Mutating a nanobody against a YciI family protein

The target is a YciI family protein from Bacteroidota: MNEFVLIFRSNGDPHANPSSEQIQERMKWMNTVTAQNKLADSGKRLFGSHATLVESGKKVTAVDDLTTHSYVNGYIVVKTATIEEAIELAKTNPILEMGGSIEVRAVIPPVR

The starting binder is a nanobody, numbered sequentially along its chain: EVQLVESGGGLVQPGGSLRLSCTASGMFSSKNLMGWYRQAPGNQRELAATIYFGGDTEYADSVKGRFTISRDKNTVYLQMNSLKPEDTAVYYCHLLEYVGDSGFTQYWGQGTQVTVSS

Folding the sequences together gives this model.
């Protein structure tokens, strides 16, 4: 089994509350991944606004949500045999029905 | 600091009944689910039943019609009827809470043994 980070992005108002039905569909997805023994880390929620970018030359820039319509709002870690399996899990996530996206990245295993 | 305390496991004959309960303590979101997973020796953990904050329920096919999940505030129950040897497992209480901004936190109980044998 290998670990893959799923990075969630939303494209709506970061201050809008999801409906109870939307919350339940997201819970159902989380419970499905858990039931398949494929959840490695439930991750952290992230604020969708007021991100800070530190760049080359040590320049620090506040990333204002007024200039983007897409923002990272969380991540989880799944465990699957292949990245293709992790991608198939991601395809079933309800954020995609809302116009969001999921970036799937392999975790580099620790060196022995 | 959410803690889940299970009770109601034990030894029962095939065809018998048991009722599991689990009480959640601590502060957690009212937008949550509670449920039961089970794990038999040598097997992967599997979902048995879930109840959502709105009252909807889900069951594994292997337990439909025999198990009933119900909830009273912070306590979830699993009524297990017509028990079979295949139901022998450690049963774990599970809570998943919505913490906002697409975030969720999970909690697990210590598990309670259910053994179905003659």
């Amino acid at each position: 089994m290998n670990e893959f980070v799923l990075i969630f992005r939303s494209n709506g108002d970061p201050h809008a509350n999801p409906s109870s039905e939307q919350i339940q569909e997201r819970m159902k997805w989380m419970n499905t991944v858990t039931a398949q023994n494929k959840l490695a880390d439930s991750g952290k929620r992230l604020f969708g606004s007021h991100a800070t970018l530190v760049e080359s030359g040590k320049k620090v820039t506040a990333v204002d949500d007024l200039t983007t319509h897409s923002y990272v709002n969380g991540y989880i870690v799944v465990k699957t045999a292949t990245i293709e399996e992790a991608i198939e899990l991601a395809k079933t996530n309800p954020i995609l029905e809302m116009g969001g996206s999921i970036e799937v990245r392999a975790v580099i295993p620790p060196v022995r | 600091e959410v803690q889940l305390v299970e009770s109601g496991g034990g030894l029962v004959q095939p065809g018998g009944s048991l009722r599991l309960s689990c009480t959640a303590s601590g502060m957690f979101s009212s937008k949550n689910l509670m449920g039961w997973y089970r794990q038999a020796p040598g097997n992967q953990r599997e979902l048995a039943a879930t109840i959502y904050f709105g009252g909807d329920t889900e069951y594994a096919d292997s337990v439909k019609g025999r198990f009933t999940i119900s909830r009273d505030k912070n306590t979830v129950y699993l009524q297990m009827n017509s028990l079979k040897p295949e139901d022998t497992a450690v049963y774990y209480c599970h809570l998943l809470e919505y913490v906002g901004d697409s975030g969720f936190t999970q909690y697990w109980g210590q598990g309670t043994q259910v053994t179905v044998s003659s």

Every structure and binding outcome here is a computed prediction, and none comes from measurement.

Problem. The binder's Y52, in CDR2, rests against the target's helical Q24, M27 and K28, while its Y98, in CDR3, touches target P18 and I23. Say whether Y52F with Y98R hurts or helps predicted binding.

Solution. It hurts. F52 loses target M27 and R98 loses target P18, and several other packing contacts disappear. Thinner nonpolar packing may be the cause, though neither mutation can be singled out. The starting design remains the parent sequence, which is replaced only when a variant improves on it.

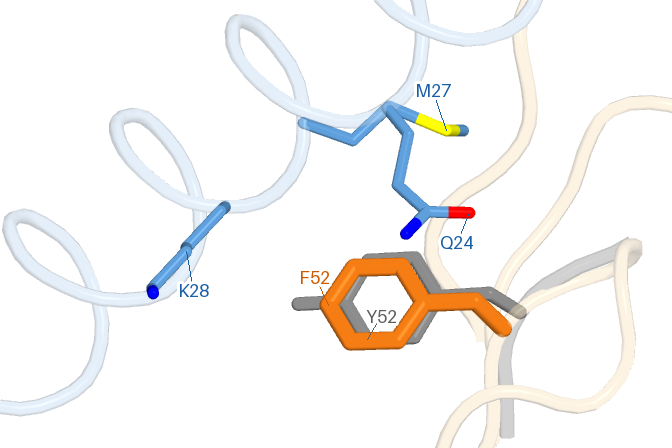
Y52F is shown near target Q24, M27 and K28, with the old side chain gray, the new one orange and target residues blue. Each close-up shows one of several predicted models, with close polar atoms joined by dashes; a bond that most other predictions lack is treated as absent in the text.

Problem. Y52F now comes with Y98L, which places leucine where tyrosine meets target P18 and I23. Tell me whether this pair affects modelled binding.

Solution. It seems to: predicted binding weakens. F52 keeps the tyrosine's packing partners, while L98 retains target I23 but loses P18. This variant alone cannot show which mutation is responsible.

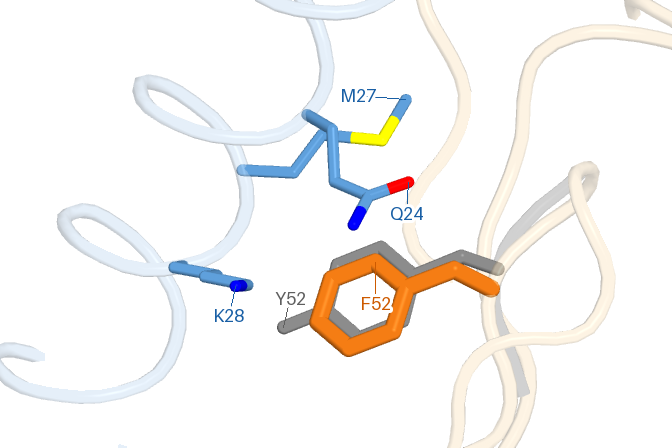
Y52F appears beside target Q24, M27 and K28.

Problem. The binder's F53, in CDR2, lies against target S20, I23 and M27, and its F104, in CDR3, against target R26, M27 and M30. Do F53L and F104D improve complementarity at the interface?

Solution. No, predicted binding worsens. L53 finds no stable contact, and D104 exchanges the ring's packing for a salt bridge to target R26. The charge pair probably cannot replace two rings on a largely nonpolar helical surface.

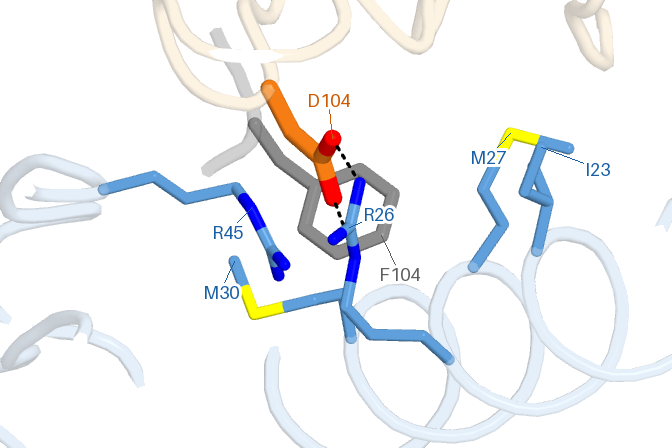
F104D is shown with target I23, R26, M27, M30 and R45.

Problem. In CDR3, F104 covers target R26, M27 and M30, and binder Q106 hydrogen-bonds to target T34. Do F104E and Q106F bring about stronger predicted binding than that of the parent sequence?

Solution. No, it weakens greatly. E104 only grazes the target, although F106 settles against target M30 and T34. A carboxylate likely suits the methionines poorly, and the new ring nearby does not appear to compensate.

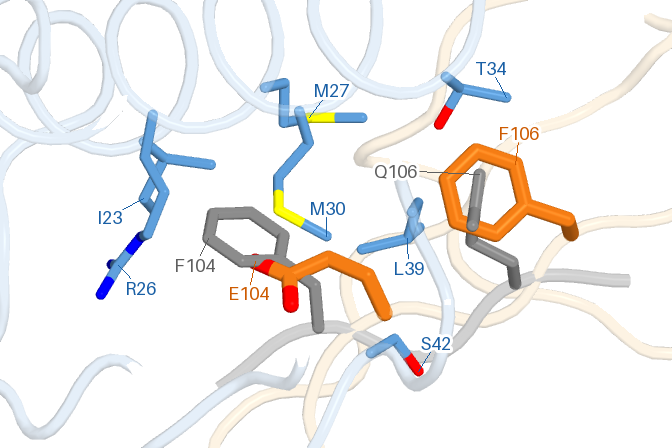
F104E and Q106F appear among target residues including R26, M27, M30 and T34.

Problem. The binder's L33, in CDR1, touches target M27 and N31, sharing the methionine with binder F104. Should L33V with F104Y be considered a gain-of-binding variant?

Solution. No, it is predicted to lose binding. The shorter V33 no longer reaches target N31. Y104 keeps target M30 and gains a backbone hydrogen bond to target S42, but leaves R26 and M27. Even conservative mutations, taken together, seem to loosen the fit along this helix.

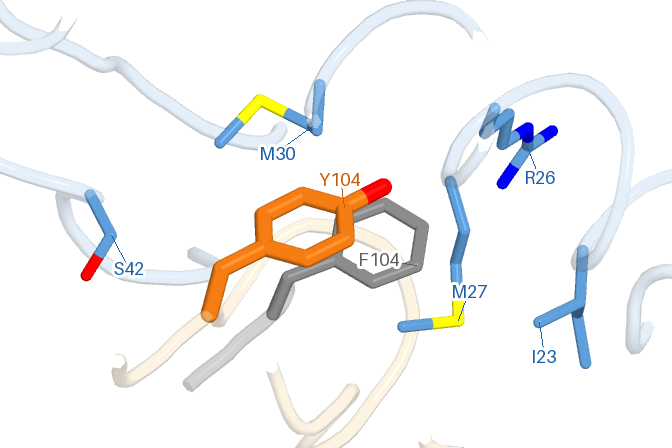
F104Y is shown with target I23, R26, M27, M30 and S42.

Problem. The binder's E58, in CDR2, forms a salt bridge with target K28, and its Y98 touches target P18 and I23. Say whether E58M with Y98K hurts or helps computed binding.

Solution. It hurts. The uncharged M58 only brushes target N31 and T32, and K98 keeps just target I23. Binder D56 takes over the pairing with target K28, but perhaps does not offset the lost bridge and packing.

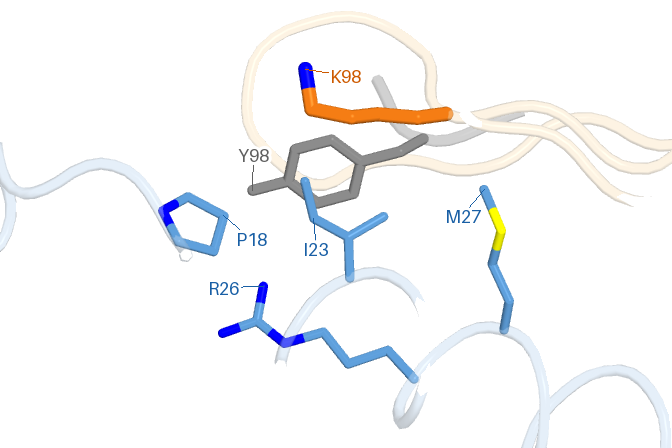
Y98K appears beside target P18, I23, R26 and M27.

Problem. The binder's D101, in CDR3, makes a salt bridge with R45 on a target strand. Tell me whether the charge reversal D101R affects predicted binding.

Solution. It doesn't appear to. R101 gives up the bridge, but hydrogen-bonds to the backbone of target P14 and leans on target F47. These contacts may balance the loss.

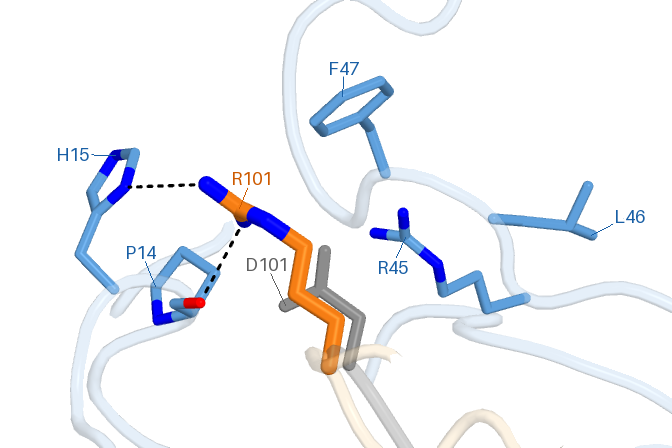
D101R is shown with target P14, H15, R45, L46 and F47.

Problem. The ring of binder Y52 spans target Q24, M27 and K28. Does Y52H improve complementarity at the interface?

Solution. No, modelled binding worsens. H52 loses target Q24, and the binder's D56 and E58 lose their polar links to target Q24 and K28. The larger tyrosine may help hold CDR2 against the helix.

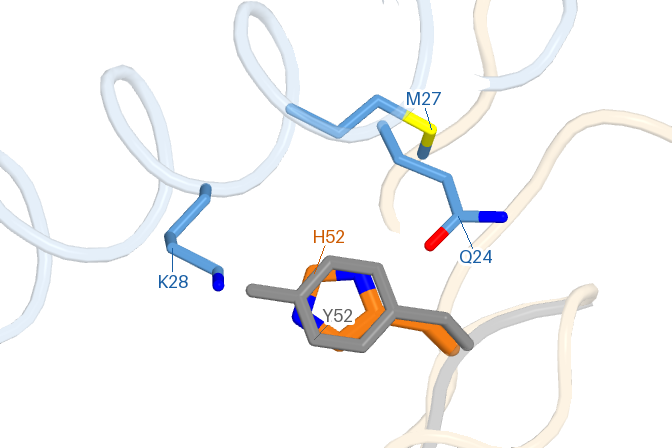
Y52H appears beside target Q24, M27 and K28.

Problem. Binder Y98 contacts target P18 and I23. Does Y98L alone bring about stronger predicted binding than that of the parent sequence?

Solution. No, it roughly matches the parent. L98 keeps only target I23, so the P18 contact looks dispensable. This suggests that the earlier loss with Y52F and Y98L comes from Y52F or from the combination, although the contacts do not explain why the hydroxyl would matter.

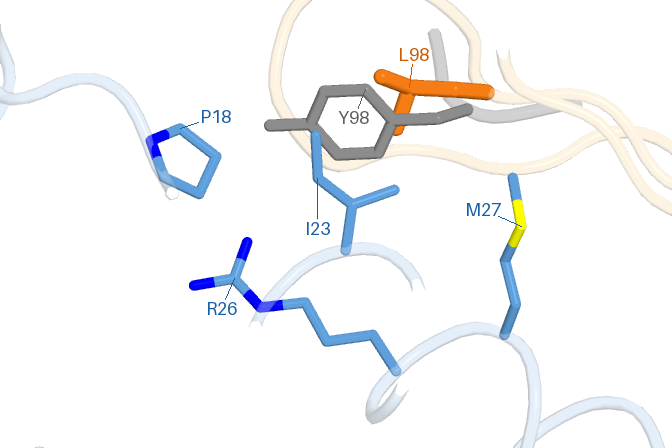
Y98L is shown with target P18, I23, R26 and M27.

Problem. The binder's N32, in CDR1, grazes target M27, and its D101 pairs with target R45. Should N32D with D101P be considered a gain-of-binding variant?

Solution. No, the predicted effect is neutral. D32 stays at the fringe, and P101 makes a backbone hydrogen bond to target R26. Again, the salt bridge at this position seems replaceable.

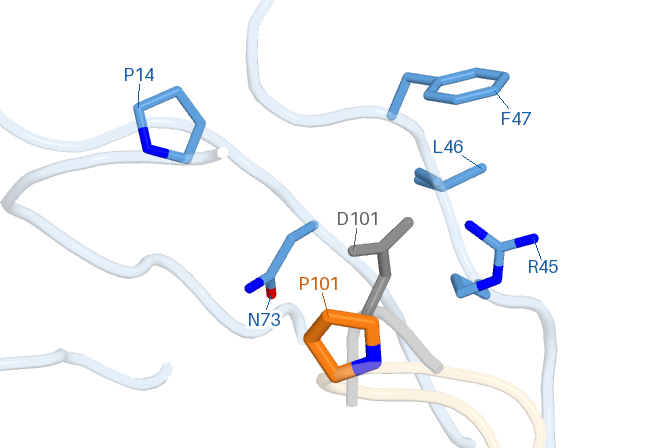
D101P appears with target P14, R45, L46, F47 and N73.

Problem. Binder F104 sits on target R26, M27 and M30, and binder Q106 hydrogen-bonds to target T34. Say whether F104A with Q106R hurts or helps predicted binding.

Solution. It hurts badly. The binder can no longer be placed reliably, so its new contacts are unknown. Losing the ring is a plausible cause, given the other variants that replace F104, but each carries a second mutation.

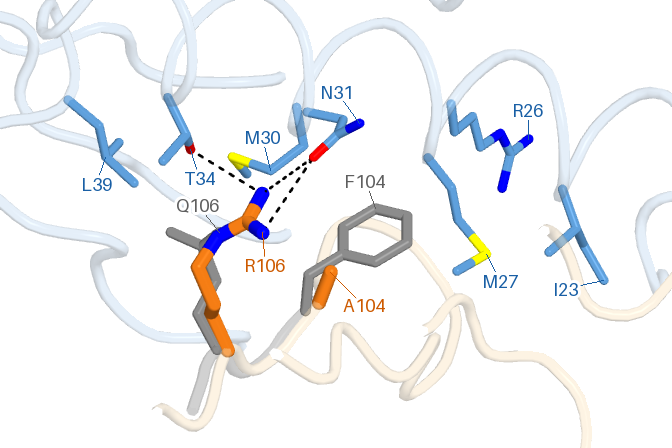
F104A and Q106R are shown with target residues including R26, M27, M30 and T34.

Problem. Binder L33 rests against target M27 and N31. Tell me whether L33S affects modelled binding.

Solution. It doesn't appear to. S33 still touches target M27. It and binder Y52 now hydrogen-bond to target N31, replacing bonds from binder Y37 and T50. The polar network seems to rearrange at little cost.

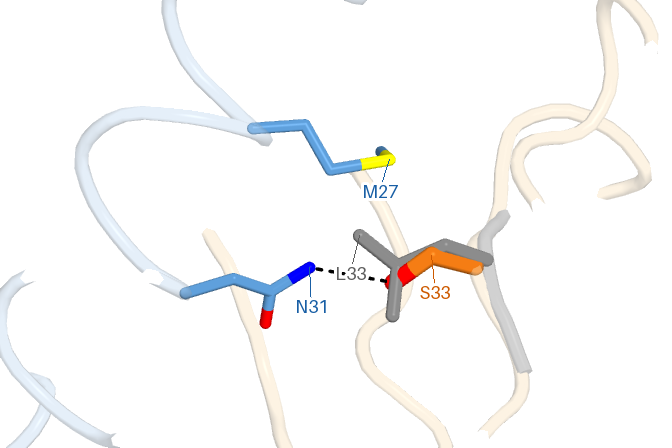
L33S appears beside target M27 and N31.

Problem. The binder's G54, in CDR2, has no lasting target contact, and its S102, in CDR3, hydrogen-bonds to target N73. Do G54N and S102T improve complementarity at the interface?

Solution. Yes, predicted binding improves, and both mutations enter the parent sequence. N54 hydrogen-bonds to target Q24. T102, with its extra methyl group, trades the serine's bond for packing against target F8 and I95. Either change, or both, could supply the gain.

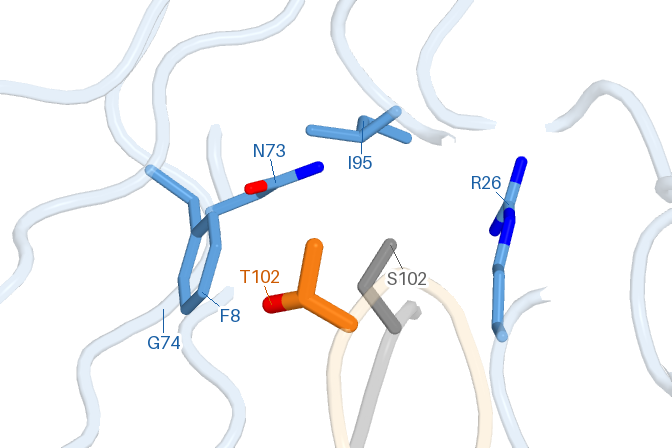
S102T is shown with target F8, R26, N73, G74 and I95.

Problem. The binder's L96, in CDR3, touches target M27. Does L96F bring about stronger computed binding than that of the new parent sequence?

Solution. No, the two are about level, so leucine stays. F96 reaches target M30, L39 and S42, but binder V99 and D101 lose their polar links to target R45 and R26. The larger ring may gain packing at the expense of the rest of the loop.

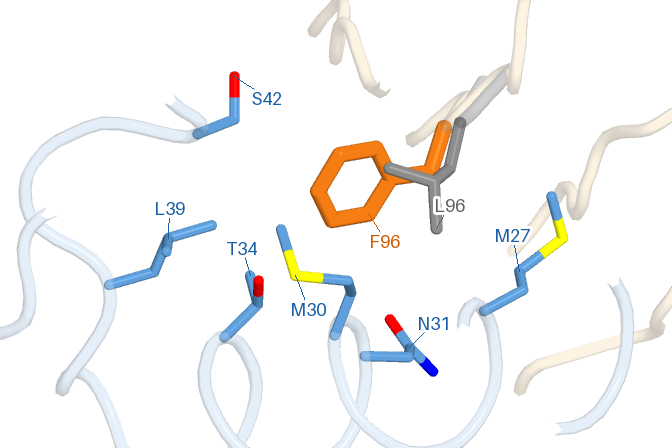
L96F appears among target residues including M27, M30, L39 and S42.

Problem. Binder Y52 lies across target Q24, M27 and K28, while G100, in CDR3, skims target R45. Should Y52P with G100S be considered a gain-of-binding variant?

Solution. No, a large loss is predicted. P52 retains only a glancing contact with target Q24. S100 gains a backbone hydrogen bond to target R45 as binder V99 loses one. Proline removes the aromatic surface and may distort CDR2, though its effect is not isolated.

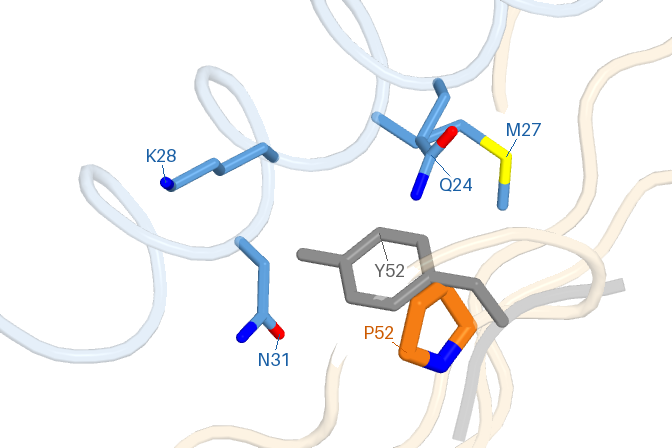
Y52P is shown with target Q24, M27, K28 and N31.

Problem. The binder's G103, in CDR3, makes only slight contact with target R45. Say whether G103Y hurts or helps predicted binding.

Solution. It helps greatly, and Y103 joins the parent sequence. The tyrosine nestles against the target's strand residues F8, K44, R45 and N73 through I76. It also hydrogen-bonds to target N73 and the backbone of G74 and Y75. It probably fills space that glycine leaves empty, burying a ring while satisfying nearby polar groups.

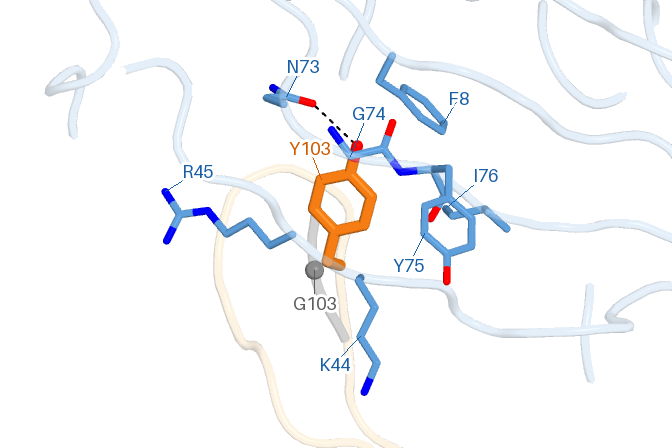
G103Y appears with target F8, K44, R45 and N73 through I76.

Problem. Binder Y52 covers target Q24, M27 and K28, and binder N54 hydrogen-bonds to that same glutamine. Tell me whether Y52K with N54I affects modelled binding.

Solution. It seems to: predicted binding weakens sharply, and no dependable arrangement of the complex emerges. Lysine would put a positive charge near target K28, and isoleucine's side chain cannot hydrogen-bond, so either mutation might contribute.

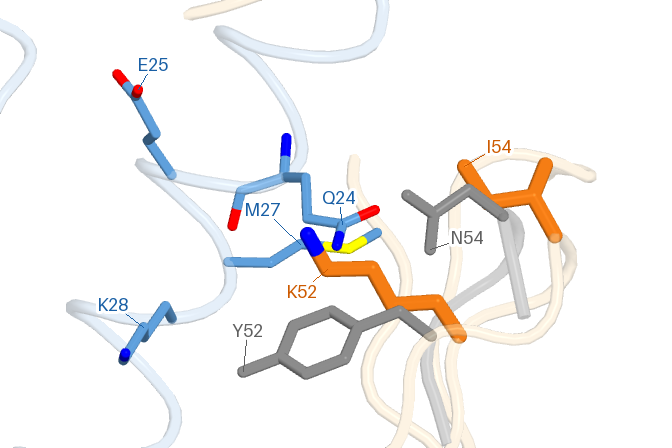
Y52K and N54I are shown near target Q24, E25, M27 and K28, with the variant laid onto the parent's pose.

Problem. The binder's T50, in CDR2, hydrogen-bonds to target N31, and its G100 lightly touches target R45. Do T50R and G100Y improve complementarity at the interface?

Solution. No, predicted binding becomes far worse, and the binder's placement is too uncertain to assign contacts. Both mutations add considerable bulk, so crowding at either site is a possible cause.

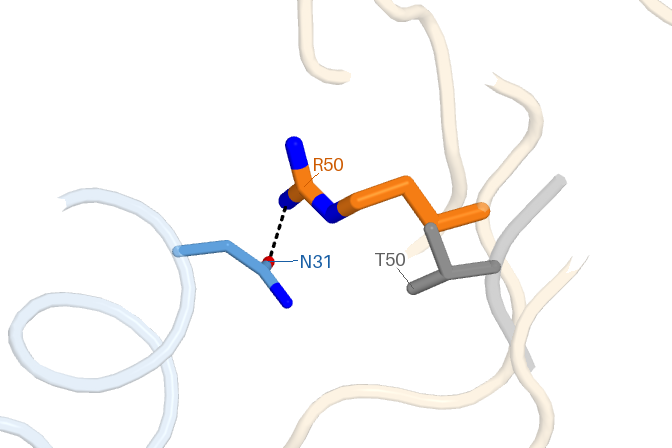
T50R appears beside target N31.

Problem. The binder's D56, in CDR2, hydrogen-bonds to target Q24, while its Y98 now touches target I23 and hydrogen-bonds to target R26. Do D56L and Y98E bring about stronger predicted binding than that of the parent sequence?

Solution. No, it weakens greatly. L56 rests on target Q24, which loses its hydrogen bonds with binder positions 54 and 56. E98 leaves target I23 for salt bridges with target R26 and R45, while binder D101 loses its own bridge. The new charge pairs apparently cannot repay what is lost.

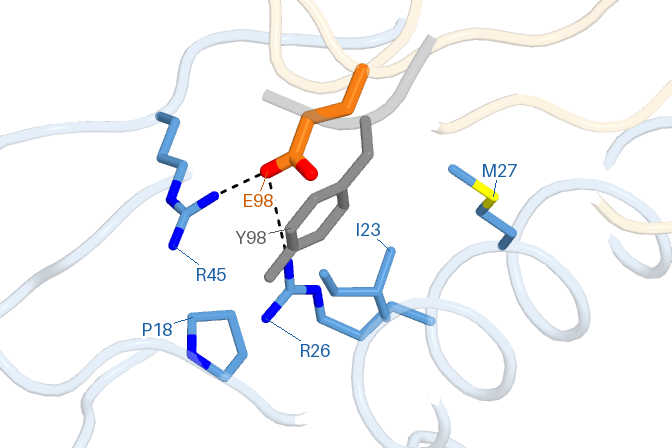
Y98E is shown with target P18, I23, R26, M27 and R45.

The best design overall carries G54N, S102T and G103Y, and is predicted to bind far better than the start, with a confidently modelled interface: EVQLVESGGGLVQPGGSLRLSCTASGMFSSKNLMGWYRQAPGNQRELAATIYFNGDTEYADSVKGRFTISRDKNTVYLQMNSLKPEDTAVYYCHLLEYVGDTYFTQYWGQGTQVTVSS

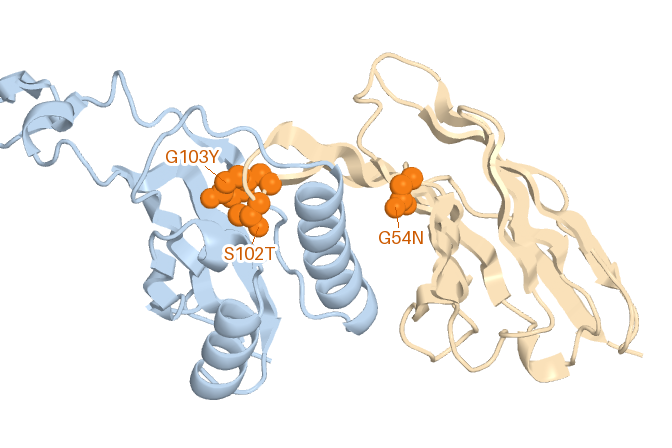
The final complex shows the target in pale blue and the binder in pale orange, with side chains that differ from the start as orange spheres.

The predictions favor a binder that covers the target's helical face from S20 to A35 and also reaches its strands. The clearest gain is tyrosine at binder position 103, which combines aromatic packing with hydrogen bonds to those strands. Binder N54 and T102 are favored as a pair, offering a polar partner to target Q24 and nonpolar contact to target F8 and I95.

Along the helix, the predictions favor keeping binder Y52 and, on evidence from paired mutations only, phenylalanine at 53 and 104 over the target's methionines. Similar paired evidence supports keeping binder T50, D56 and E58 as polar partners for target N31, Q24 and K28, respectively, and Q106 for target T34. The binder's framework residues Y37, L47 and W108 also contact the helix but are untested.

Binder positions 33, 96, 98 and 101 each tolerate at least one single mutation without a predicted gain. The changes to avoid are those that trade the binder's central aromatic rings for small or charged side chains, even when a new salt bridge forms.